Reading a minibinder's interface with an RNA polymerase alpha domain protein

The starting design is a 63-residue minibinder, two helices joined by a loop, lying against a Vibrio protein that contains a DNA-directed RNA polymerase subunit alpha C-terminal domain. Every structure and outcome here is computed, with binding judged from predicted interfaces rather than measured.

Target: MKKQYLVSNHSFIQRSIKGLVIPPYAKDIPVSESLFNELKLLYPNILKYKVVEGEETQQSQEPEAEKATQKDALTLVAELELSASVNKALQTAQITEISQLTEMTSEDVIAVKGIAEAGLNEIVAALNAIGLTLKEGE

Starting design: SSEDVEELEIMLDTIAEVIQKIKRRLKTGDLSPKKRARLKRVLKNQQEQYEEIKAELEEALSQ

Predicted complex (target, then binder):
């Protein structure tokens, strides 16, 4: 009778012990019985622990075939949480992509009808929040 | 006035373009579940805004 000792990490924090790395959000990582018991002693509330009795309990399928986290990037101005007045001004100017904003200087943005210093500051803050900036002035 | 009508028409065209972009990304996209959920929310908000602006345009044209 064989037992499989499985550990899952439901947190964003990587855990390491005795050379075993348990990645963030890892599921059903097989470990030895001794390491399983040590992890339960060290991280009783952070990791999830399973014991499966029987043969070949190691799941061969990864939960997701793709880890497309880079596909999470914002691309549309509508995804920014700008005020209604700024949104309307950009819509009237037909500015819909964030890439359009990053190719504009601050002077270009302030020239848009309906955008003043407060609106410019909103746009700059929203871009900075996602690691972007307006184009450098000349 | 005619400037109000023109601005409303431009806004409708712009919002419609965004709606179509979102629909294409949802249909063809290699998207994480988080990004898919965000785009669906943005789509709903844009559709609601589209209907609001359309009603404003219809009112302006009926004057």
């Amino acid at each position: 009778m064989k037992k499989q000792y499985l550990v899952s990490n439901h947190s964003f924090i990587q855990r390491s012990i005795k050379g075993l790395v348990i990645p963030p959000y890892a599921k059903d990582i097989p470990v030895s019985e001794s390491l399983f018991n040590e992890l339960k002693l060290l991280y009783p509330n952070i990791l999830k622990y399973k014991v499966v009795e029987g043969e070949e309990t190691q799941q061969s399928q990864e939960p997701e075939a793709e880890k497309a986290t880079q596909k999470d990037a914002l691309t549309l101005v509508a995804e920014l949480e700008l005020s209604a007045s700024v949104n309307k001004a950009l819509q009237t100017a037909q500015i819909t992509e964030i890439s359009q904003l990053t190719e504009m200087t601050s002077e270009d943005v302030i020239a848009v009808k309906g955008i003043a210093e407060a609106g410019l500051n909103e746009i700059v803050a929203a871009l900075n929040a996602i690691g972007l900036t307006l184009k450098e002035g000349e | 006035s005619s400037e109000d009508v023109e601005e409303l028409e431009i806004m409708l065209d712009t919002i419609a373009e965004v709606i179509q972009k979102i629909k294409r990304r949802l249909k063809t996209g290699d998207l994480s579940p988080k990004k898919r959920a965000r785009l669906k929310r943005v789509l709903k908000n844009q559709q609601e805004q589209y209907e609001e602006i359309k009603a404003e345009l219809e009112e302006a044209l009926s004057q």

The binder's first helix runs past the target's Lys113, Gln91, Thr96 and Glu97. Its loop sits by the target's Asp72, and its second helix returns across Glu79 and Ala78 to Gln91. Mutations are always in the binder, and the residues they contact are the target's. The starting design is the first running best.

In the second helix, Lys35 contacts Asp72 and Ala73 and forms a salt bridge with Glu79, Val42 rests on Ala78 and Glu79, and Gln46 on Ala78. Do K35M, V42G and Q46G reduce the binder's predicted hold? Yes, greatly, and no reliable pose emerges. Glycines remove packing surface and destabilize helices, a plausible cause, though the three mutations cannot be separated here.

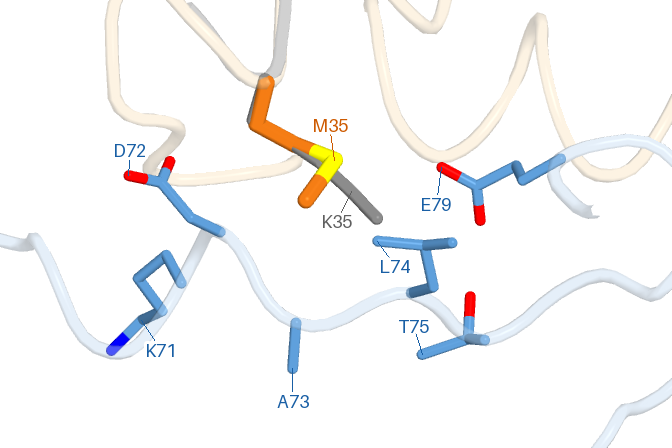
K35M overlaid on the earlier pose near Asp72 and Glu79, with the old side chain gray, the new one orange and target residues blue. Here and below, any dashes link polar atoms that lie close in one sampled model; a bond that most other predictions lack is treated as absent in the text.

In the first helix, Glu7 pairs with Lys113, and Ile10 lies against Thr92 and Gln94. Relative to the running best, would E7A and I10L be expected to raise or lower binding? Lower it, most likely. Ala7 has no stable partner, Leu10 only grazes Gln94, and the binder shifts. Losing both a charge pair and packing probably loosens this end.

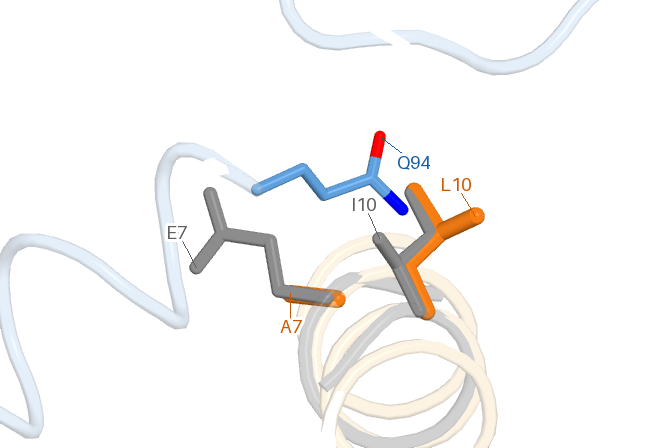
E7A and I10L with the target's Gln94, the old binder overlaid on the new pose.

Arg25, in the first helix, contacts Thr75 and Leu76 and pairs with Glu97. Does R25Y, with K35R and V42P at the positions facing Glu79, make the modelled binder stickier? No, less sticky. Tyr25 keeps Thr75 and Leu76 but loses the salt bridge, while Arg35 adds contacts and Pro42 still packs. The missing charge or proline's strain on the helix may outweigh the gains.

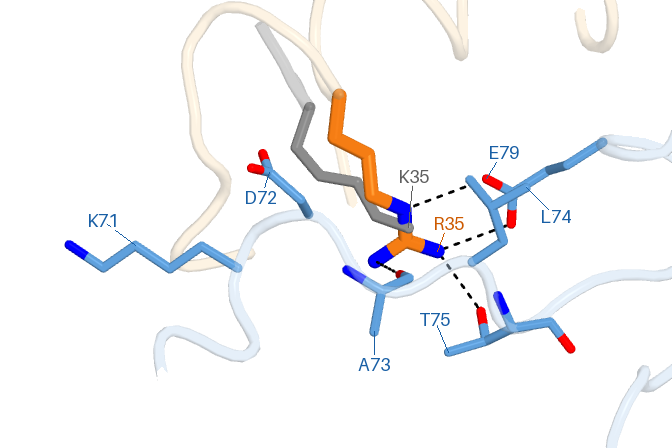
K35R beside the target's Lys71 to Thr75 and Glu79.

Gln49, in the second helix, hydrogen-bonds to Gln91. Does Q49R, with R25W at the Glu97 salt bridge and Q46S over Ala78, weaken the predicted hold? Yes, severely. The complex cannot be placed with confidence, so no new contacts explain the result. Tryptophan cannot replace arginine's charge, and serine has little reach, but either cause is conjecture.

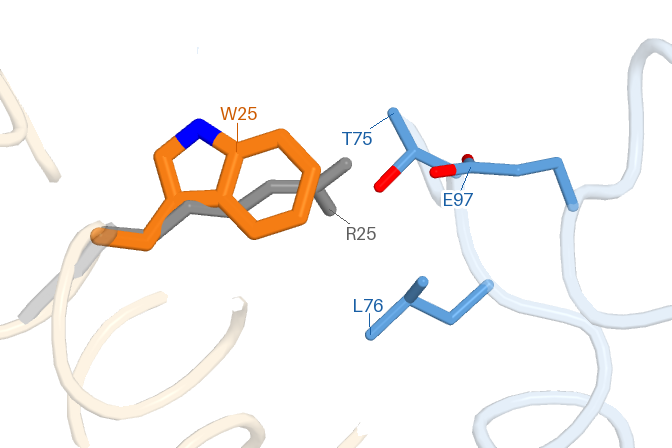
R25W overlaid on the earlier pose near the target's Thr75, Leu76 and Glu97.

Glu7 pairs with Lys113, while Glu17, farther along the first helix, has no lasting partner. Would E7D and E17M be expected to raise or lower binding? Raise it, most likely, and this variant becomes the running best. Asp7 keeps the salt bridge and also nestles against Thr92, while Met17 brushes Thr96. The shorter acid may fit more snugly, though either mutation could be responsible.

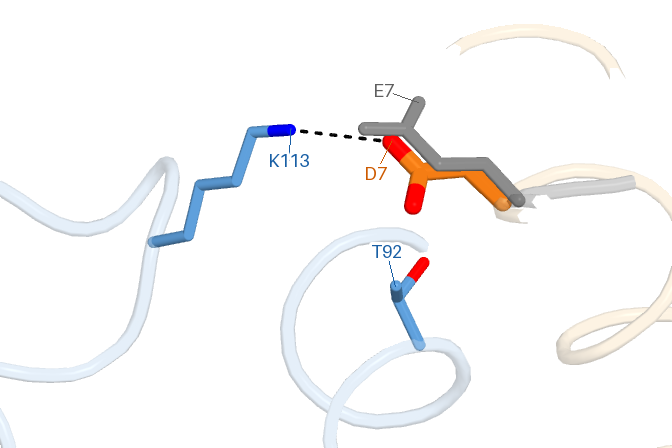
E7D with the target's Thr92 and Lys113.

Val18 in the first helix rests on Thr96, and in the second Leu39 rests on Glu79 and Gln46 on Ala78. Do V18I, L39I and Q46N make the binder stickier in the prediction? No, far less sticky, with no dependable pose. The substitutions look conservative, but small changes in length and branching may matter where surfaces fit closely.

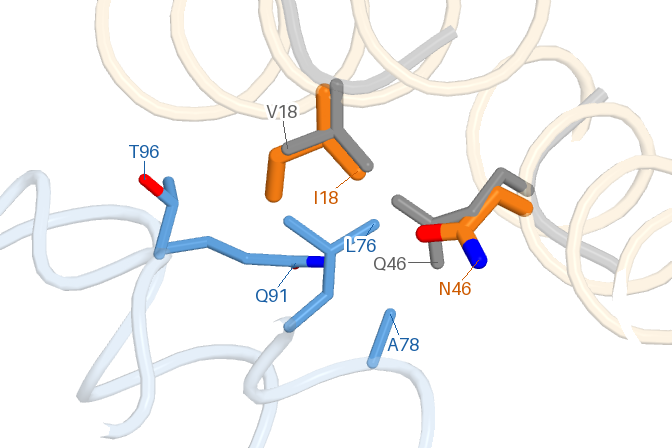
V18I and Q46N overlaid on the earlier pose near the target's Leu76, Ala78, Gln91 and Thr96.

Ile15, in the first helix, lies against Gln91, while Gln49 hydrogen-bonds to it and Gln46 touches Ala78. Do I15T, Q46N and Q49M reduce the computed hold? Yes, sharply. Thr15 and Asn46 both hydrogen-bond to Gln91, but Asn46 leaves Ala78, and Met49 trades its hydrogen bond for packing on Lys88. The new bonds may not make up for what the glutamines supplied.

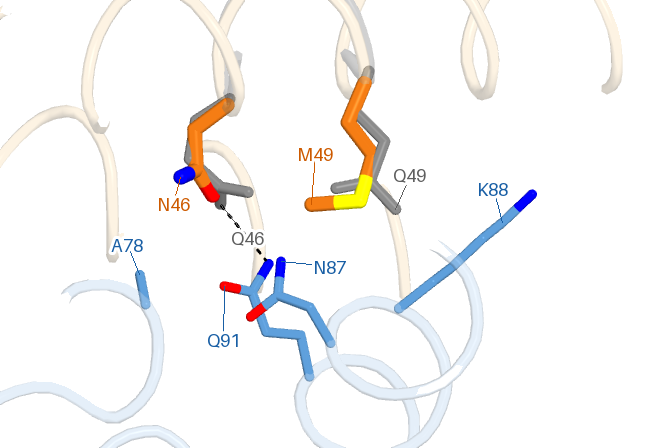
Q46N and Q49M near the target's Ala78, Asn87, Lys88 and Gln91, the old binder overlaid on the new pose.

In the running best, Met11 in the first helix lies across Lys88, Gln91 and Thr92, with Ile15 also on Gln91. Should M11L and I15T raise or lower predicted binding? Raise it, most likely, giving a new running best. Leu11 covers Lys88 and Gln91, Thr15 hydrogen-bonds to Gln91, and the binder shifts, with Arg25 now pairing with Glu79. Threonine may suit the polar Gln91, and its presence here points toward Q46N or Q49M in the previous loss.

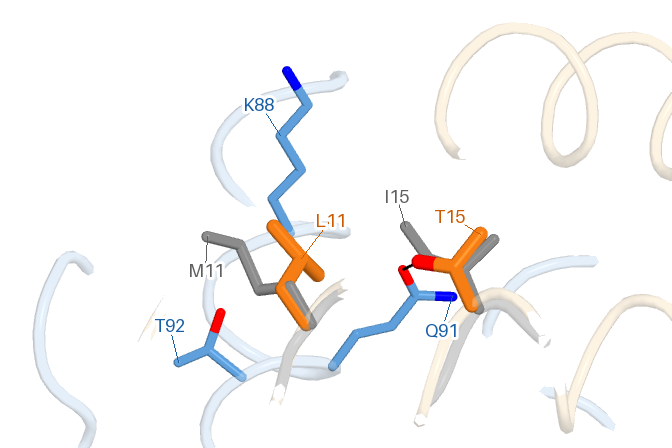
M11L and I15T near the target's Lys88, Gln91 and Thr92, the old binder overlaid on the new pose.

In the second helix, Arg41 now pairs with Glu81, and Gln46 both touches Ala78 and hydrogen-bonds to Gln91. Do R41K and Q46L make the modelled binder stickier? No, much less sticky. Lys41 keeps the charge but finds no steady partner, and Leu46 retains only Ala78. Arginine's reach and glutamine's amide may both be needed.

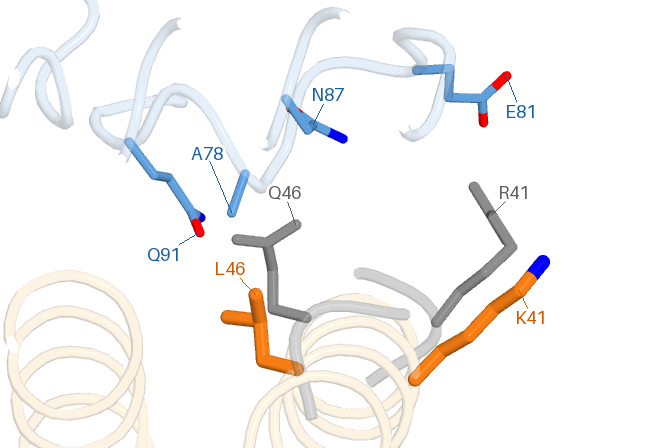
R41K and Q46L with the target's Ala78, Glu81, Asn87 and Gln91.

Leu31 in the loop grazes Lys71 and Asp72, Lys35 engages Asp72, Ala73 and Glu79, and Gln46 spans Ala78 and Gln91. Do L31F, K35G and Q46L loosen the predicted hold? Yes, it is reduced. Phe31 adds nothing, Gly35 hardly reaches Asp72, and Leu46 again lacks the Gln91 bond. As the binder shifts, Gln49 and Glu52 lose Lys88, suggesting a less secure second helix.

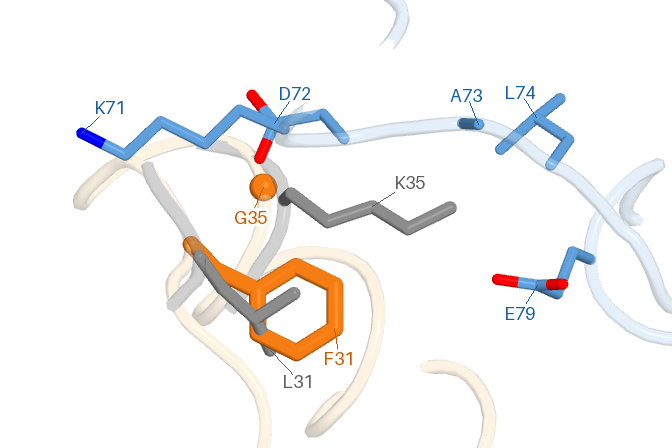
L31F and K35G beside the target's Lys71 to Leu74 and Glu79.

Val42 sits on Ala78 and Glu81, while Leu57, late in the second helix, skims the target's Phe12. Would V42G and L57I be expected to raise or lower binding? Lower it, most likely. Neither new residue keeps a stable contact, and the pose moves. Valine is the likelier loss, since glycine leaves a gap and makes the helix more flexible.

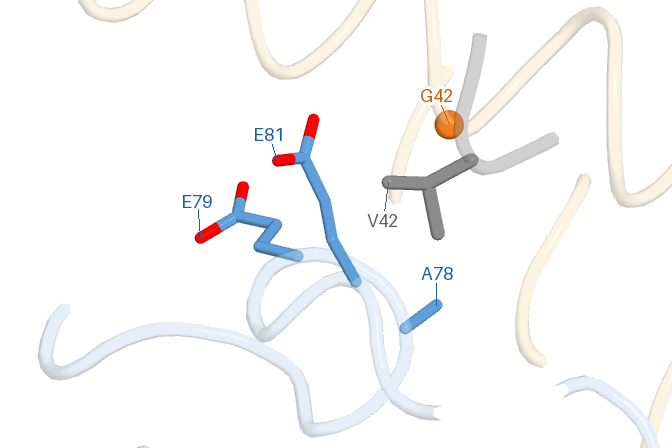
V42G with the target's Ala78, Glu79 and Glu81.

Leu31 and Lys35 both meet Asp72, with Lys35 also reaching Ala73 and Glu79, while Asn45 in the second helix has no regular partner. Do L31D, K35M and N45R make the binder stickier in the model? Yes, stickier, and this is the new running best. The binder shifts, Met35 lies on Asp72 and Leu74, and Arg45 hydrogen-bonds to the Leu82 backbone. These gains may offset the lost salt bridge and Asp31's like charge near Asp72. K35M is evidently tolerable, which casts suspicion on the glycines in the first variant.

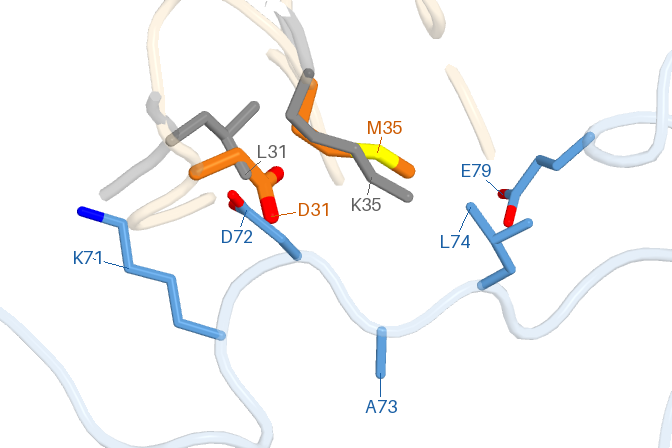
L31D and K35M beside the target's Lys71 to Leu74 and Glu79.

Leu11 covers Lys88 and Gln91, and Met35 covers Asp72 and Leu74. Do L11M and M35I reduce the predicted hold? Yes, by a wide margin. Met11 exchanges Gln91 for Thr92, Ile35 loses Leu74, and the binder's Ser32 loses its backbone bond to Asp72. Shorter, branched isoleucine may be unable to match methionine's reach, though the reversion at 11 could also contribute.

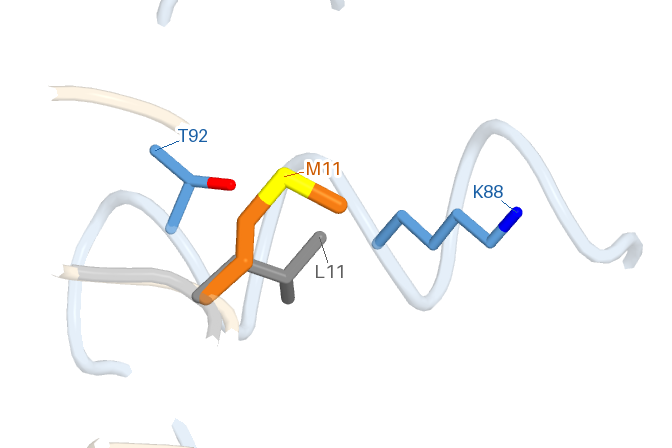
L11M near the target's Lys88 and Thr92, the old binder overlaid on the new pose.

Asp7 contacts Thr92 and Lys113, while Arg25 now bonds to the Ala73 backbone and pairs with Glu79. Would D7P and R25F be expected to raise or lower binding? Lower it, most likely by a lot. Pro7 has no lasting contact, Phe25 lies along Lys71 to Leu74, and the binder moves. Aromatic packing seems poor compensation for losing salt bridges at both ends of the first helix.

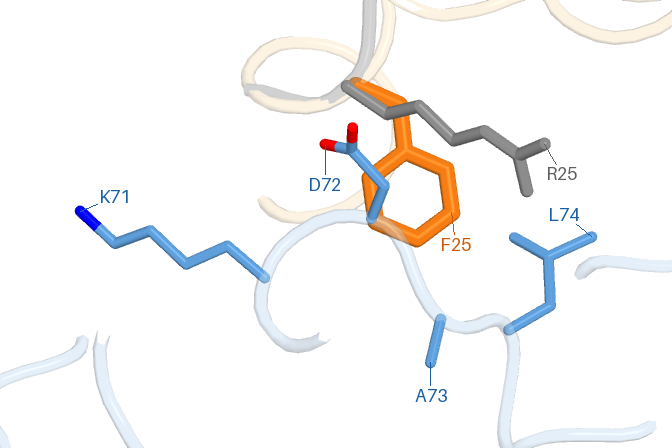
R25F beside the target's Lys71 to Leu74, the old binder overlaid on the new pose.

Arg25 pairs with Glu79, and Arg38 in the second helix touches Leu74, bonds to the Glu79 backbone and pairs with Glu81. Do R25L and R38N make the predicted binder stickier? No, less sticky. Leu25 settles on Leu76, Asn38 only skims Leu74 and Glu79, and Arg41 also loses Glu81. This acidic patch appears to prefer long, positive side chains.

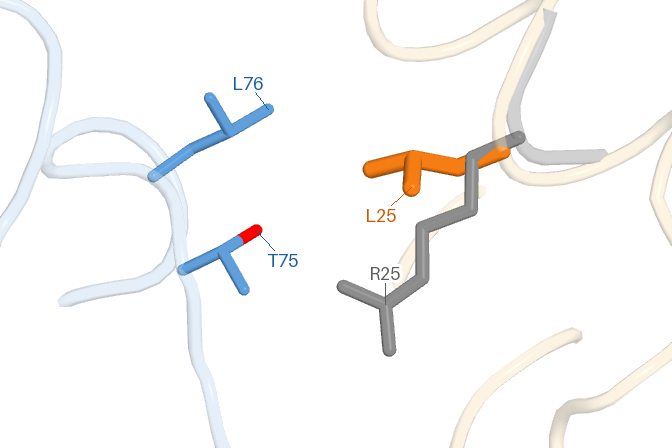
R25L near the target's Thr75 and Leu76, the old binder overlaid on the new pose.

Leu11 lies on Lys88 and Gln91, which Thr15 now touches only lightly. Do L11F and T15H weaken the computed hold? Yes, markedly. Phe11 keeps both partners and His15 packs and hydrogen-bonds with Gln91, but the binder's Gln49 loses Lys88 and Gln91, and its Glu52 loses Lys88. The bulky rings may crowd out the second helix.

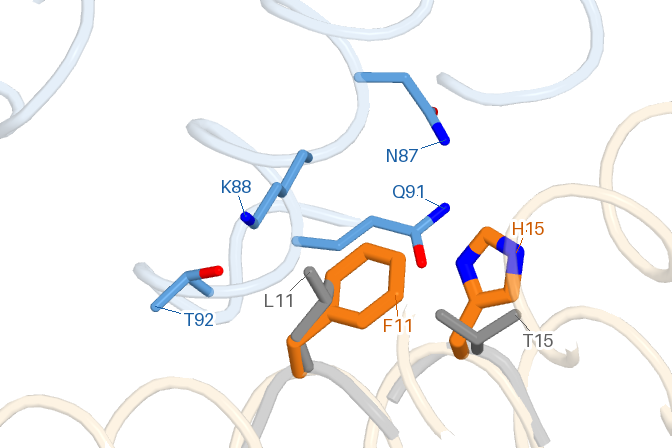
L11F and T15H near the target's Asn87, Lys88, Gln91 and Thr92, the old binder overlaid on the new pose.

Arg25 engages Ala73 and Glu79, and Ile53 in the second helix brushes Lys88. Would R25E and I53E be expected to raise or lower binding? Lower it, most likely. Glu25 has no steady contact, and Glu53 grazes Lys88 and Gln91 without forming a salt bridge. Reversing the charge that faces Glu79 is the probable cost.

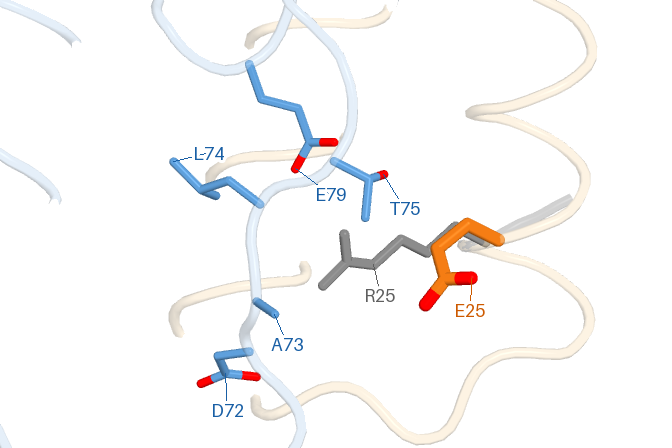
R25E beside the target's Asp72 to Thr75 and Glu79.

The overall best design carries E7D, M11L, I15T, E17M, L31D, K35M and N45R. Its interface is confidently modelled, and it is predicted to bind far better than the start.

Final design: SSEDVEDLEILLDTTAMVIQKIKRRLKTGDDSPKMRARLKRVLKRQQEQYEEIKAELEEALSQ

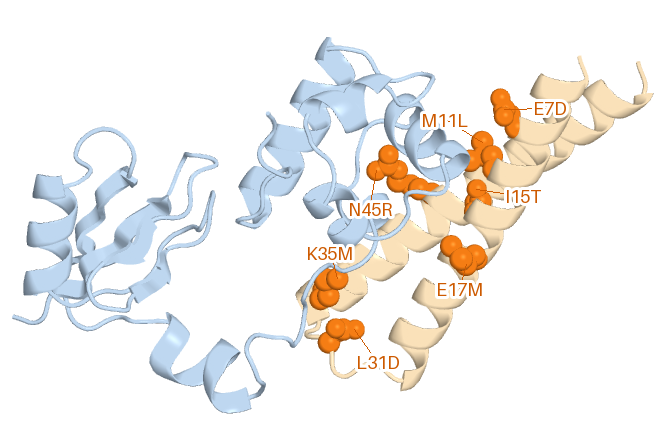
The final complex, with the target pale blue, the binder pale orange and side chains that differ from the start as orange spheres.

Because mutations came in groups, each preference is an inference. The predictions favor arginines at binder positions 25, 38 and 41 facing the target's Glu79 and Glu81, and at 45 reaching its Leu82 backbone. They favor acids at 3 and 7 by Lys113 and at 52 by Lys88. Around the target's Gln91, they favor leucine at 11, threonines at 14 and 15, and glutamines at 46 and 49. Nonpolar packing comes from the binder's Ile10, Met17, Val18, Met35, Leu39 and Val42, with Ser32 tying the loop to the target's Asp72. The predictions argue against glycine or proline at helical contacts, bulky rings at 11 and 15, and replacing Arg25 or Gln46, since every variant that altered either one fared worse.